# Designing a nanobody against a Rap1a/Tai family immunity protein

Our target is a Rap1a/Tai family immunity protein from Lamprocystis.

Target sequence: MSPTIRSSALATALIAVMSLSAPASAVDDSSFNYETTKDLLAVCAAGMDAQAQVAAAFGCRAFIEATVQYHDAISDRKKLKRLICYPKGATIAGARDVFLAWGQKNADNTKQMNELPVVGLVRSLAQAYPCR

Starting nanobody, numbered sequentially along the chain: QVQLQESGGGLVQAGGSLRLSCAASGSISDNYLGTWYRQAPGKQREWVATMYVDGDGSYASSVEGRFTLSRDNAKNTVYLQMNSLKPEDTAVYYCNLIVDGGSYWGQGTQVTVSS

This is the structural model for those sequences.
């Protein structure tokens, strides 16, 4: 229950340390609603520290795994043109890191950041691993 | 299997320069993406800079203008030139390479900037 209300005493010290170049990716409960690409980027960025951010690490991996499995399954069953052609040996961690790098480059693109998370994720992976 | 070796860290006075290297062993394609992160004690890992496959670079606002990415594809190495170093740049710096769909990390190299 608990420790959410007591942060006021520590806030003054943190304000003095924080500059305007924000550690913008403070993940919170609303990020785990996965409403936007920005939400998934925040979860995946926090999840790089899996020991300190277990929920974010599992959430990011699970989201990417589900997206990859669905894309592959639908492409195979419906004979749809694939959007993503992974190299042999590609990993979920590789996909996460591609997505994070794409997010850094596109952080100011408000339209893309507000798209559904799966849209941003697929866009980043299709750019990194185009078919052809 | 790709293995990364980071080097070039050390102790330097404020205003000084260091060049970090991230060298990949083994035979890899030239199509790799390199990212530098850093982590100070008690803080979350912070993105510093990314070099994309086309050679374009993006930088965190805290380092833009002071840090420069480059690479040498013949040596499979990404470099981070760090100029005008400040005490707040003190951290362990980690290299992440994404090559052939795999994600690889170095062990980290300590950078300490004294005033």
């Amino acid at each position: 229950m608990s420790p959410t209300i007591r942060s006021s005493a520590l806030a003054t010290a943190l304000i003095a340390v924080m500059s305007l170049s924000a550690p913008a990716s403070a993940v919170d409960d609303s990020s785990f609603n996965y409403e936007t690409t920005k939400d998934l980027l925040a979860v995946c960025a926090a999840g790089m520290d899996a020991q300190a951010q277990v929920a974010a690490a599992f959430g990011c991996r699970a989201f990417i795994e589900a997206t990859v499995q669905y894309h592959d399954a639908i492409s195979d069953r419906k004979k749809l043109k694939r959007l993503i052609c992974y190299p042999k040996g590609a990993t979920i961690a590789g996909a996460r890191d591609v997505f994070l790098a794409w997010g850094q480059k596109n952080a100011d693109n408000t339209k893309q950041m507000n798209e559904l998370p799966v849209v941003g994720l697929v866009r980043s992976l299709a750019q990194a691993y185009p078919c052809r | 299997q790709v293995q990364l070796q980071e080097s070039g860290g050390g102790l330097v006075q404020a205003g000084g320069s260091l060049r970090l290297s991230c060298a990949a062993s083994g035979s890899i394609s030239d199509n790799y993406l390199g990212t530098w992160y850093r982590q100070a004690p008690g803080k979350q890992r912070e993105w510093v800079a990314t070099m994309y496959v086309d050679g374009d670079g993006s930088y965190a606002s805290s380092v833009e203008g002071r840090f420069t990415l480059s690479r040498d594809n013949a040596k499979n190495t990404v470099y981070l030139q760090m100029n005008s170093l400040k005490p707040e740049d003190t951290a362990v710096y980690y290299c992440n390479l994404i090559v052939d769909g795999g994600s690889y990390w170095g062990q980290g190299t300590q950078v300490t900037v004294s005033s």

The structures and binding effects we discuss are all model predictions, so experiments might tell a different story.

## Val53Leu and Gly102Val

We begin with two mutations in the nanobody. Val53, in CDR2, has no lasting contact with the target and becomes leucine. Gly102, in CDR3, just grazes the target's Gly89 and Thr91 and becomes valine.

Predicted binding is much stronger, so this design becomes the parent, the one we build on. The contacts don't explain the gain. Both new residues engage the target about as little as the old ones, and the binder's Tyr52 even loses its hydrogen bond and packing with target Ala101. Since the mutations arrive together, we cannot credit either alone.

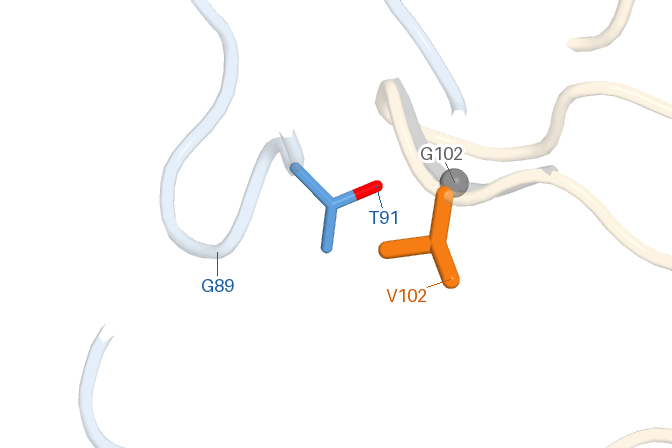
Gly102Val beside target Gly89 and Thr91, with the old side chain in gray, the new one in orange and target residues in blue. Here and below, any dashes link polar atoms that lie close in one sampled model; the discussion ignores those that don't recur across predictions.

## Tyr52Phe

Now take Tyr52, in CDR2, which in the parent rests against the target's Lys105. Changing it to phenylalanine keeps the ring and removes only the hydroxyl.

The calculation strongly disfavors this mutation and finds no reliable bound arrangement. That hydroxyl probably matters: it could supply the hydrogen bond to the backbone of target Ala101 seen in the starting design, although that bond is absent from the parent. We keep tyrosine.

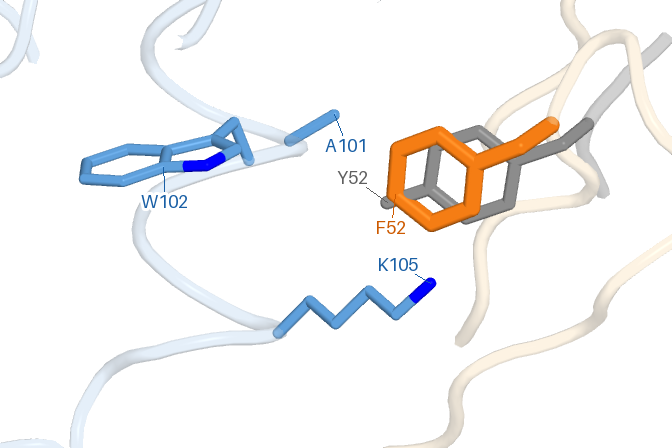
Tyr52Phe with target Ala101, Trp102 and Lys105.

## Ser103Leu

Over in CDR3, the binder's Ser103 makes a hydrogen bond to Asp97, on a target helix. We swap it for leucine.

This is expected to hurt a great deal, and the model can no longer place the nanobody with confidence. Leucine has no hydroxyl to offer, so it likely leaves a carboxylate facing a bulky, greasy group in place of a polar partner. Serine stays.

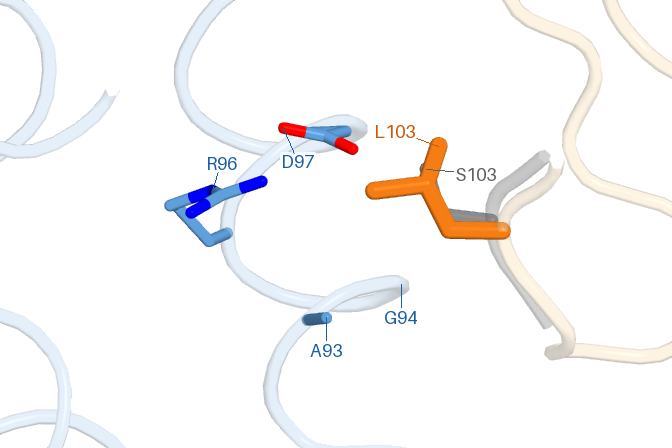
Ser103Leu laid onto the parent's pose, near target Ala93, Gly94, Arg96 and Asp97.

## Asp100Phe and Gly101Ser

The binder's Asp100 lightly brushes the target loop from Pro87 to Ala90. Its neighbor Gly101 hydrogen-bonds to target Thr91, including a bond from backbone to backbone. Here they become phenylalanine and serine, respectively.

Predicted affinity is far lower, with no dependable pose to inspect. Backbone pairing requires a close approach, which glycine permits, so even serine may be too large. The new ring could also be responsible, and we discard both mutations.

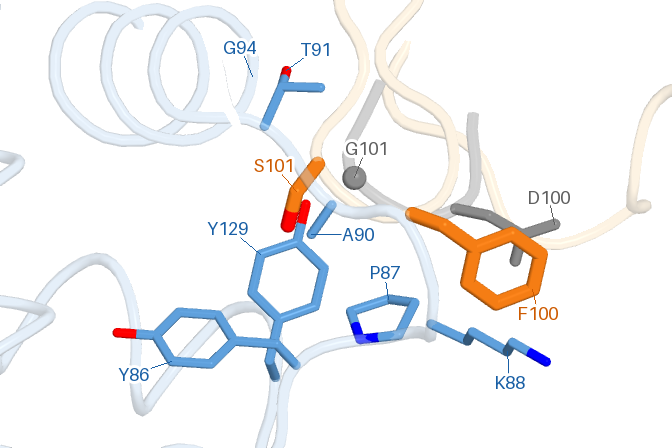
Asp100Phe and Gly101Ser laid onto the parent's pose, with target residues including Pro87, Lys88, Ala90 and Thr91.

## Ile98Val

Ile98, in the binder's CDR3, lies against the target's Asp97 and Val98. Valine keeps its branched, hydrophobic character and is one carbon shorter.

The predicted effect is positive, and we have a new parent. The valine now sits against target Gly94. Elsewhere, the binder's Leu33 gains packing on target Ala101, Tyr52 recovers its hydrogen bond to that residue's backbone, and Ser103 meets target Ala93. One reading is that the smaller side chain lets the nanobody settle more snugly along the helix.

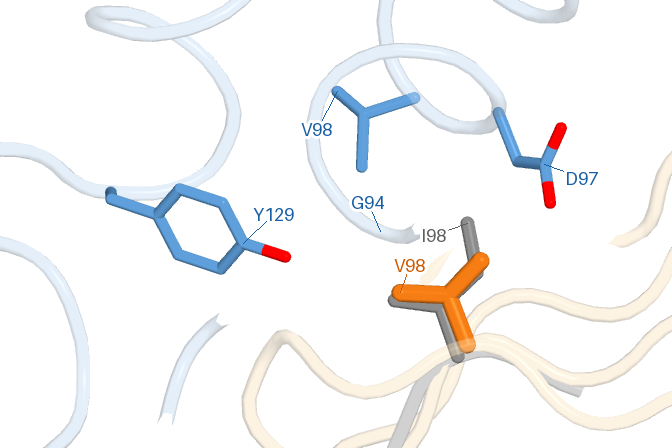
Ile98Val among target Gly94, Asp97, Val98 and Tyr129.

## Leu33Tyr and Asn96Lys

Leu33, in the binder's CDR1, leans on target Ala101, while Asn96, in CDR3, both packs against target Asp97 and hydrogen-bonds to it. We put tyrosine at 33 and lysine at 96.

Together they are heavily disfavored by the calculation, which yields no trustworthy complex. Lysine near aspartate sounds attractive, but a salt bridge needs room and suitable geometry. Either larger side chain may crowd the helix, and we cannot tell which. The parent stands.

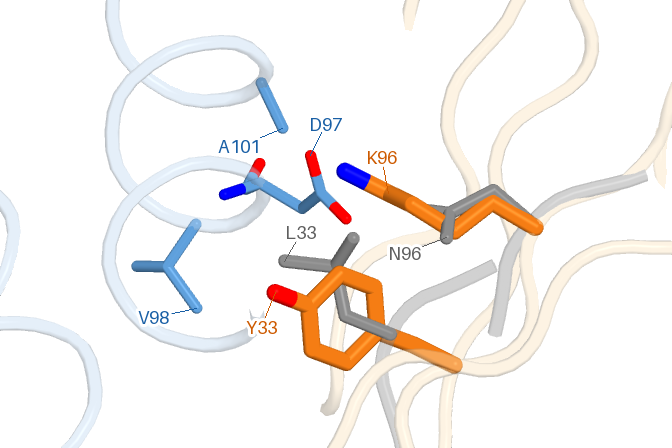
Leu33Tyr and Asn96Lys laid onto the parent's pose, facing target Asp97, Val98 and Ala101.

## Asn96His

Let's stay with the binder's Asn96, and its hydrogen bond and packing with target Asp97. This time it alone changes, to histidine.

Predicted binding is much weaker. Yet histidine keeps both interactions with Asp97, and the only loss is the packing of binder Ser103 on target Ala93. That hardly accounts for so large a drop. Perhaps the compact amide fits where a ring or a long chain is awkward. We retain asparagine.

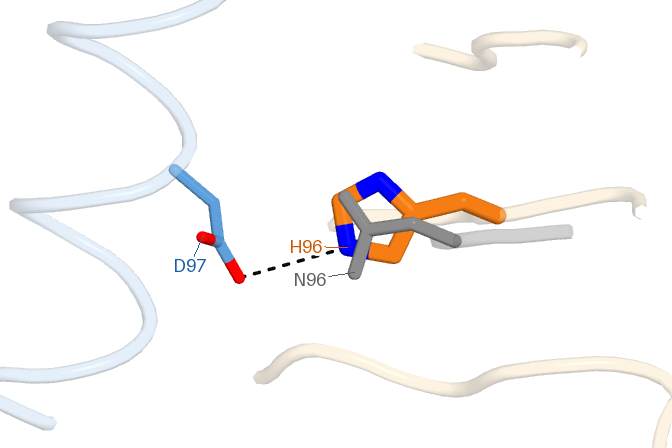
Asn96His next to target Asp97.

## Thr35Tyr

The binder's Thr35, in CDR1, makes only glancing contact with target Ala101. We replace it with the much larger tyrosine.

This mutation is expected to hurt. Tyrosine does pack on Ala101, as does the binder's Trp47, but Leu33 shifts from there to target Ala128 and Tyr129. Binder Tyr52 loses its hydrogen bond to Ala101, and the framework's Tyr37 loses target Met48. The ring seems to win its contact by displacing its neighbors, and we leave it behind.

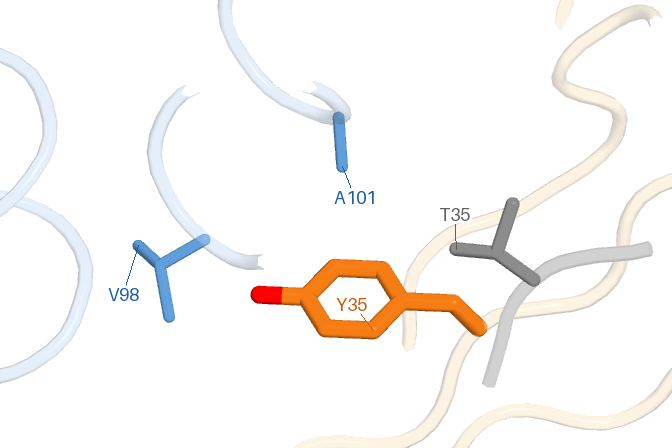
Thr35Tyr beside target Val98 and Ala101.

## Ser103Tyr

We return to the binder's Ser103, which now touches target Ala93 as well as hydrogen-bonding to Asp97. Tyrosine also carries a hydroxyl, at the far end of a ring.

The predicted effect is strongly negative, and no convincing binding mode emerges. Taken with the leucine result, this suggests that the site needs a small residue with its hydroxyl close to the backbone. Again we keep serine.

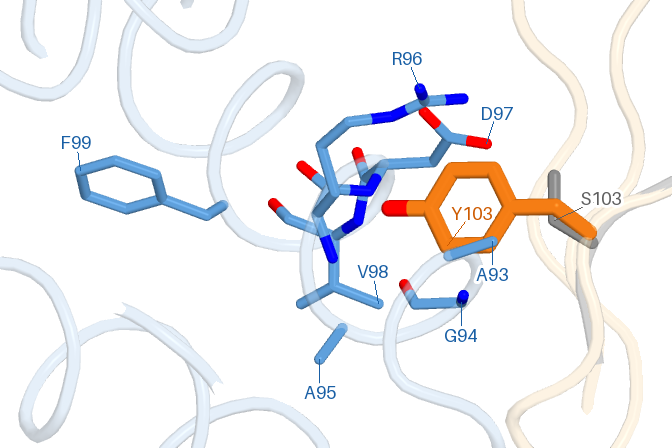
Ser103Tyr laid onto the parent's pose, along the target stretch from Ala93 to Phe99.

## Gly57Ile

Gly57, in the binder's CDR2, makes no persistent contact with the target. It becomes isoleucine.

Predicted affinity is higher, and this design takes over as the parent. Isoleucine makes no persistent contact either. However, the binder's Leu33 adds packing on target Val98, and Leu53 reaches target Tyr129. The benefit therefore looks indirect: replacing a flexible glycine may shape CDR2 so that other hydrophobic side chains meet the target.

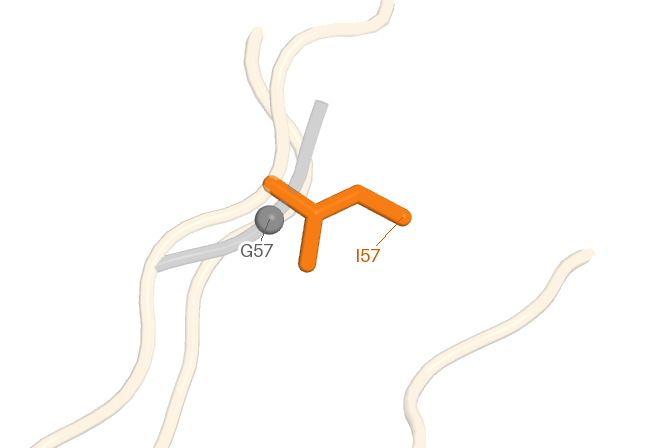
Gly57Ile, with no target residue near enough to be drawn.

## Gly101Leu and Ser103Lys

Two CDR3 residues change here. Gly101, whose backbone pairs with target Thr91, becomes leucine. Ser103, which contacts target Ala93 and Asp97, becomes lysine.

The pair is expected to hurt severely, and the nanobody's placement becomes uncertain. Both mutations add bulk where the loop runs close to the target, and a possible attraction between lysine and Asp97 apparently does not compensate. We cannot apportion the damage, and neither is kept.

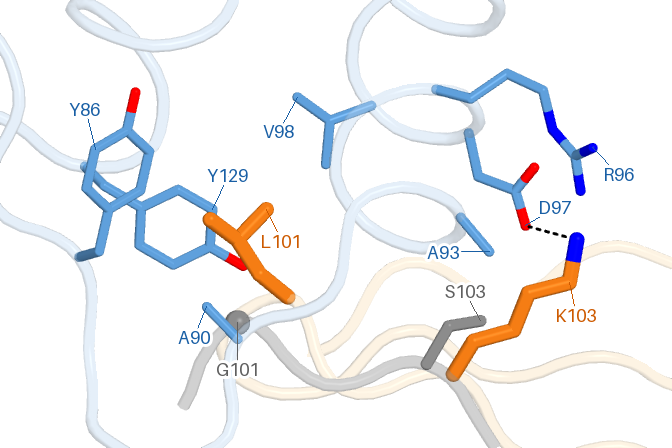
Gly101Leu and Ser103Lys with target residues including Ala90, Ala93, Asp97 and Tyr129.

## Ser58His

Ser58, in the binder's CDR2, only skims the target's Lys105. We try histidine.

Predicted binding is essentially unchanged. Histidine does pack against Lys105, but touching a flexible lysine at the surface may be worth little. We stay with the parent.

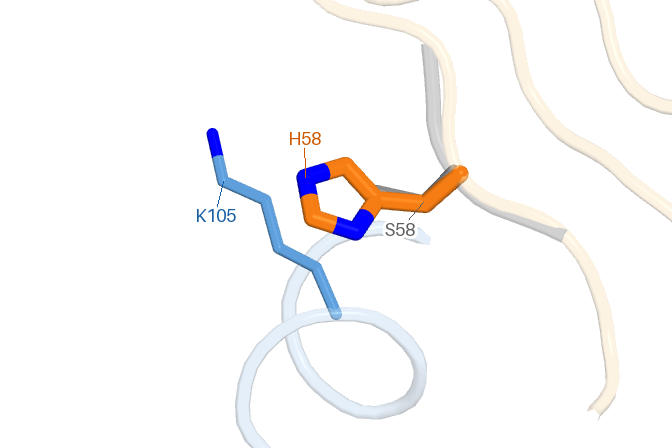
Ser58His near target Lys105.

## Gly101Thr

Now the binder's Gly101 changes on its own, to threonine. Recall its backbone-to-backbone hydrogen bond with target Thr91.

The calculation disfavors this by a wide margin. Threonine packs on target Pro87, Ala90 and Tyr129, and forms hydrogen bonds with Ala90 and Thr91. But the direct pairing of the two backbones is gone, as is a hydrogen bond from the binder's Trp105 to target Asp97. Every design with a side chain at 101 has fared poorly, which suggests that CDR3 needs glycine's small size or flexibility to sit properly. Glycine remains.

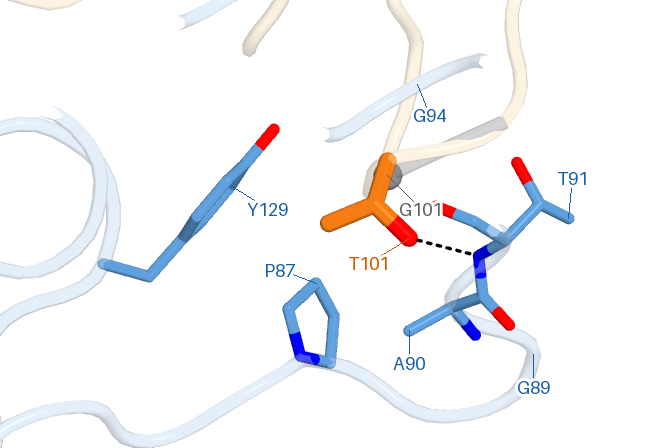
Gly101Thr among target residues including Pro87, Ala90, Thr91 and Tyr129.

## Tyr52Lys and Asp100Val

In the parent, Tyr52 hydrogen-bonds to the backbone of target Ala101 and packs on Ala101 and Lys105. Asp100 just grazes target Pro87, Lys88 and Ala90. We change these binder residues to lysine and valine, respectively.

Here predicted affinity is lower. Valine gains packing on Pro87, but the new lysine gives up the tyrosine's contacts and puts a positive charge near target Lys105. The binder's Leu53 also loses target Tyr129, and its Val98 loses target Gly94. Lost tyrosine contacts and charge repulsion are plausible causes, though valine's share is unknown. We drop both.

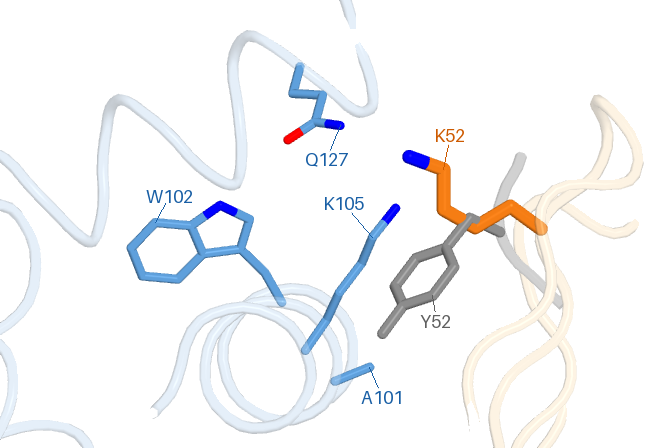
Tyr52Lys with target Ala101, Trp102, Lys105 and Gln127.

## Asp56Leu

Asp56, in the binder's CDR2, forms a salt bridge with target Lys105. Leucine removes the charge while keeping a similar size.

The predicted effect is roughly neutral. Leucine packs against Lys105, whose long hydrocarbon stem may offer enough contact to offset the lost salt bridge. With no clear gain, we keep aspartate.

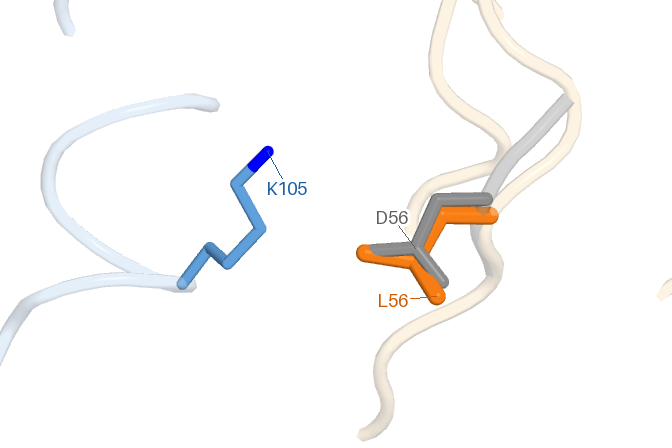
Asp56Leu beside target Lys105.

## What this target wants from a binder

The best design carries Val53Leu, Gly57Ile, Ile98Val and Gly102Val. Its interface is modelled with confidence, and its predicted binding is much stronger than that of the starting nanobody.

Final sequence: QVQLQESGGGLVQAGGSLRLSCAASGSISDNYLGTWYRQAPGKQREWVATMYLDGDISYASSVEGRFTLSRDNAKNTVYLQMNSLKPEDTAVYYCNLVVDGVSYWGQGTQVTVSS

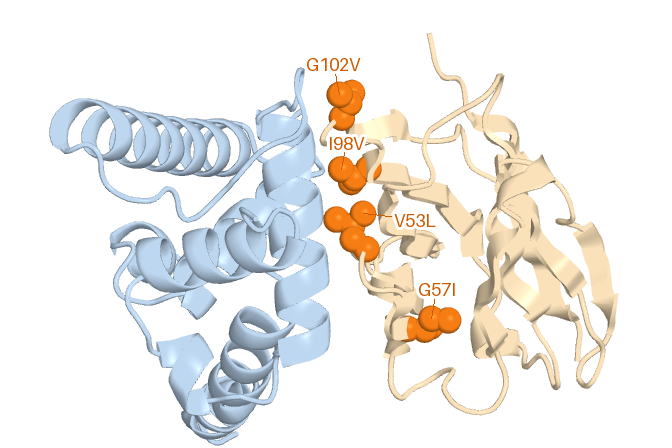
The final complex, with the target in pale blue, the binder in pale orange and the side chains that differ from the start as orange spheres.

So what do the predictions favor? First, a close fit between CDR3 and the target from Thr91 to Val98. That means glycine at binder position 101 for backbone pairing with Thr91, and valine at 98 against the target's Gly94 and Val98. Target Asp97 takes hydrogen bonds from the binder's Asn96, Ser103 and Trp105, with compact polar side chains preferred at 96 and 103.

Second, they favor tyrosine at binder position 52, bonded to the backbone of target Ala101, with hydrophobic packing around it. The binder's Leu33 covers target Val98 and Ala101, and Leu53 meets Ala128 and Tyr129. Ile57 appears to help indirectly, while Val102, which ends up against target Thr91, was only tested alongside Leu53. The framework contributes too, with Tyr37, Arg45 and Trp105 on target Met48 and Trp47 on Gln104.

Near target Lys105, the calculation accepts aspartate or leucine at binder position 56 and serine or histidine at 58, though a positive charge at 52 looks unhelpful. Above all, the predictions advise against removing the Tyr52 hydroxyl or adding bulk at binder positions 35, 96, 101 and 103, even when a larger side chain makes new contacts of its own.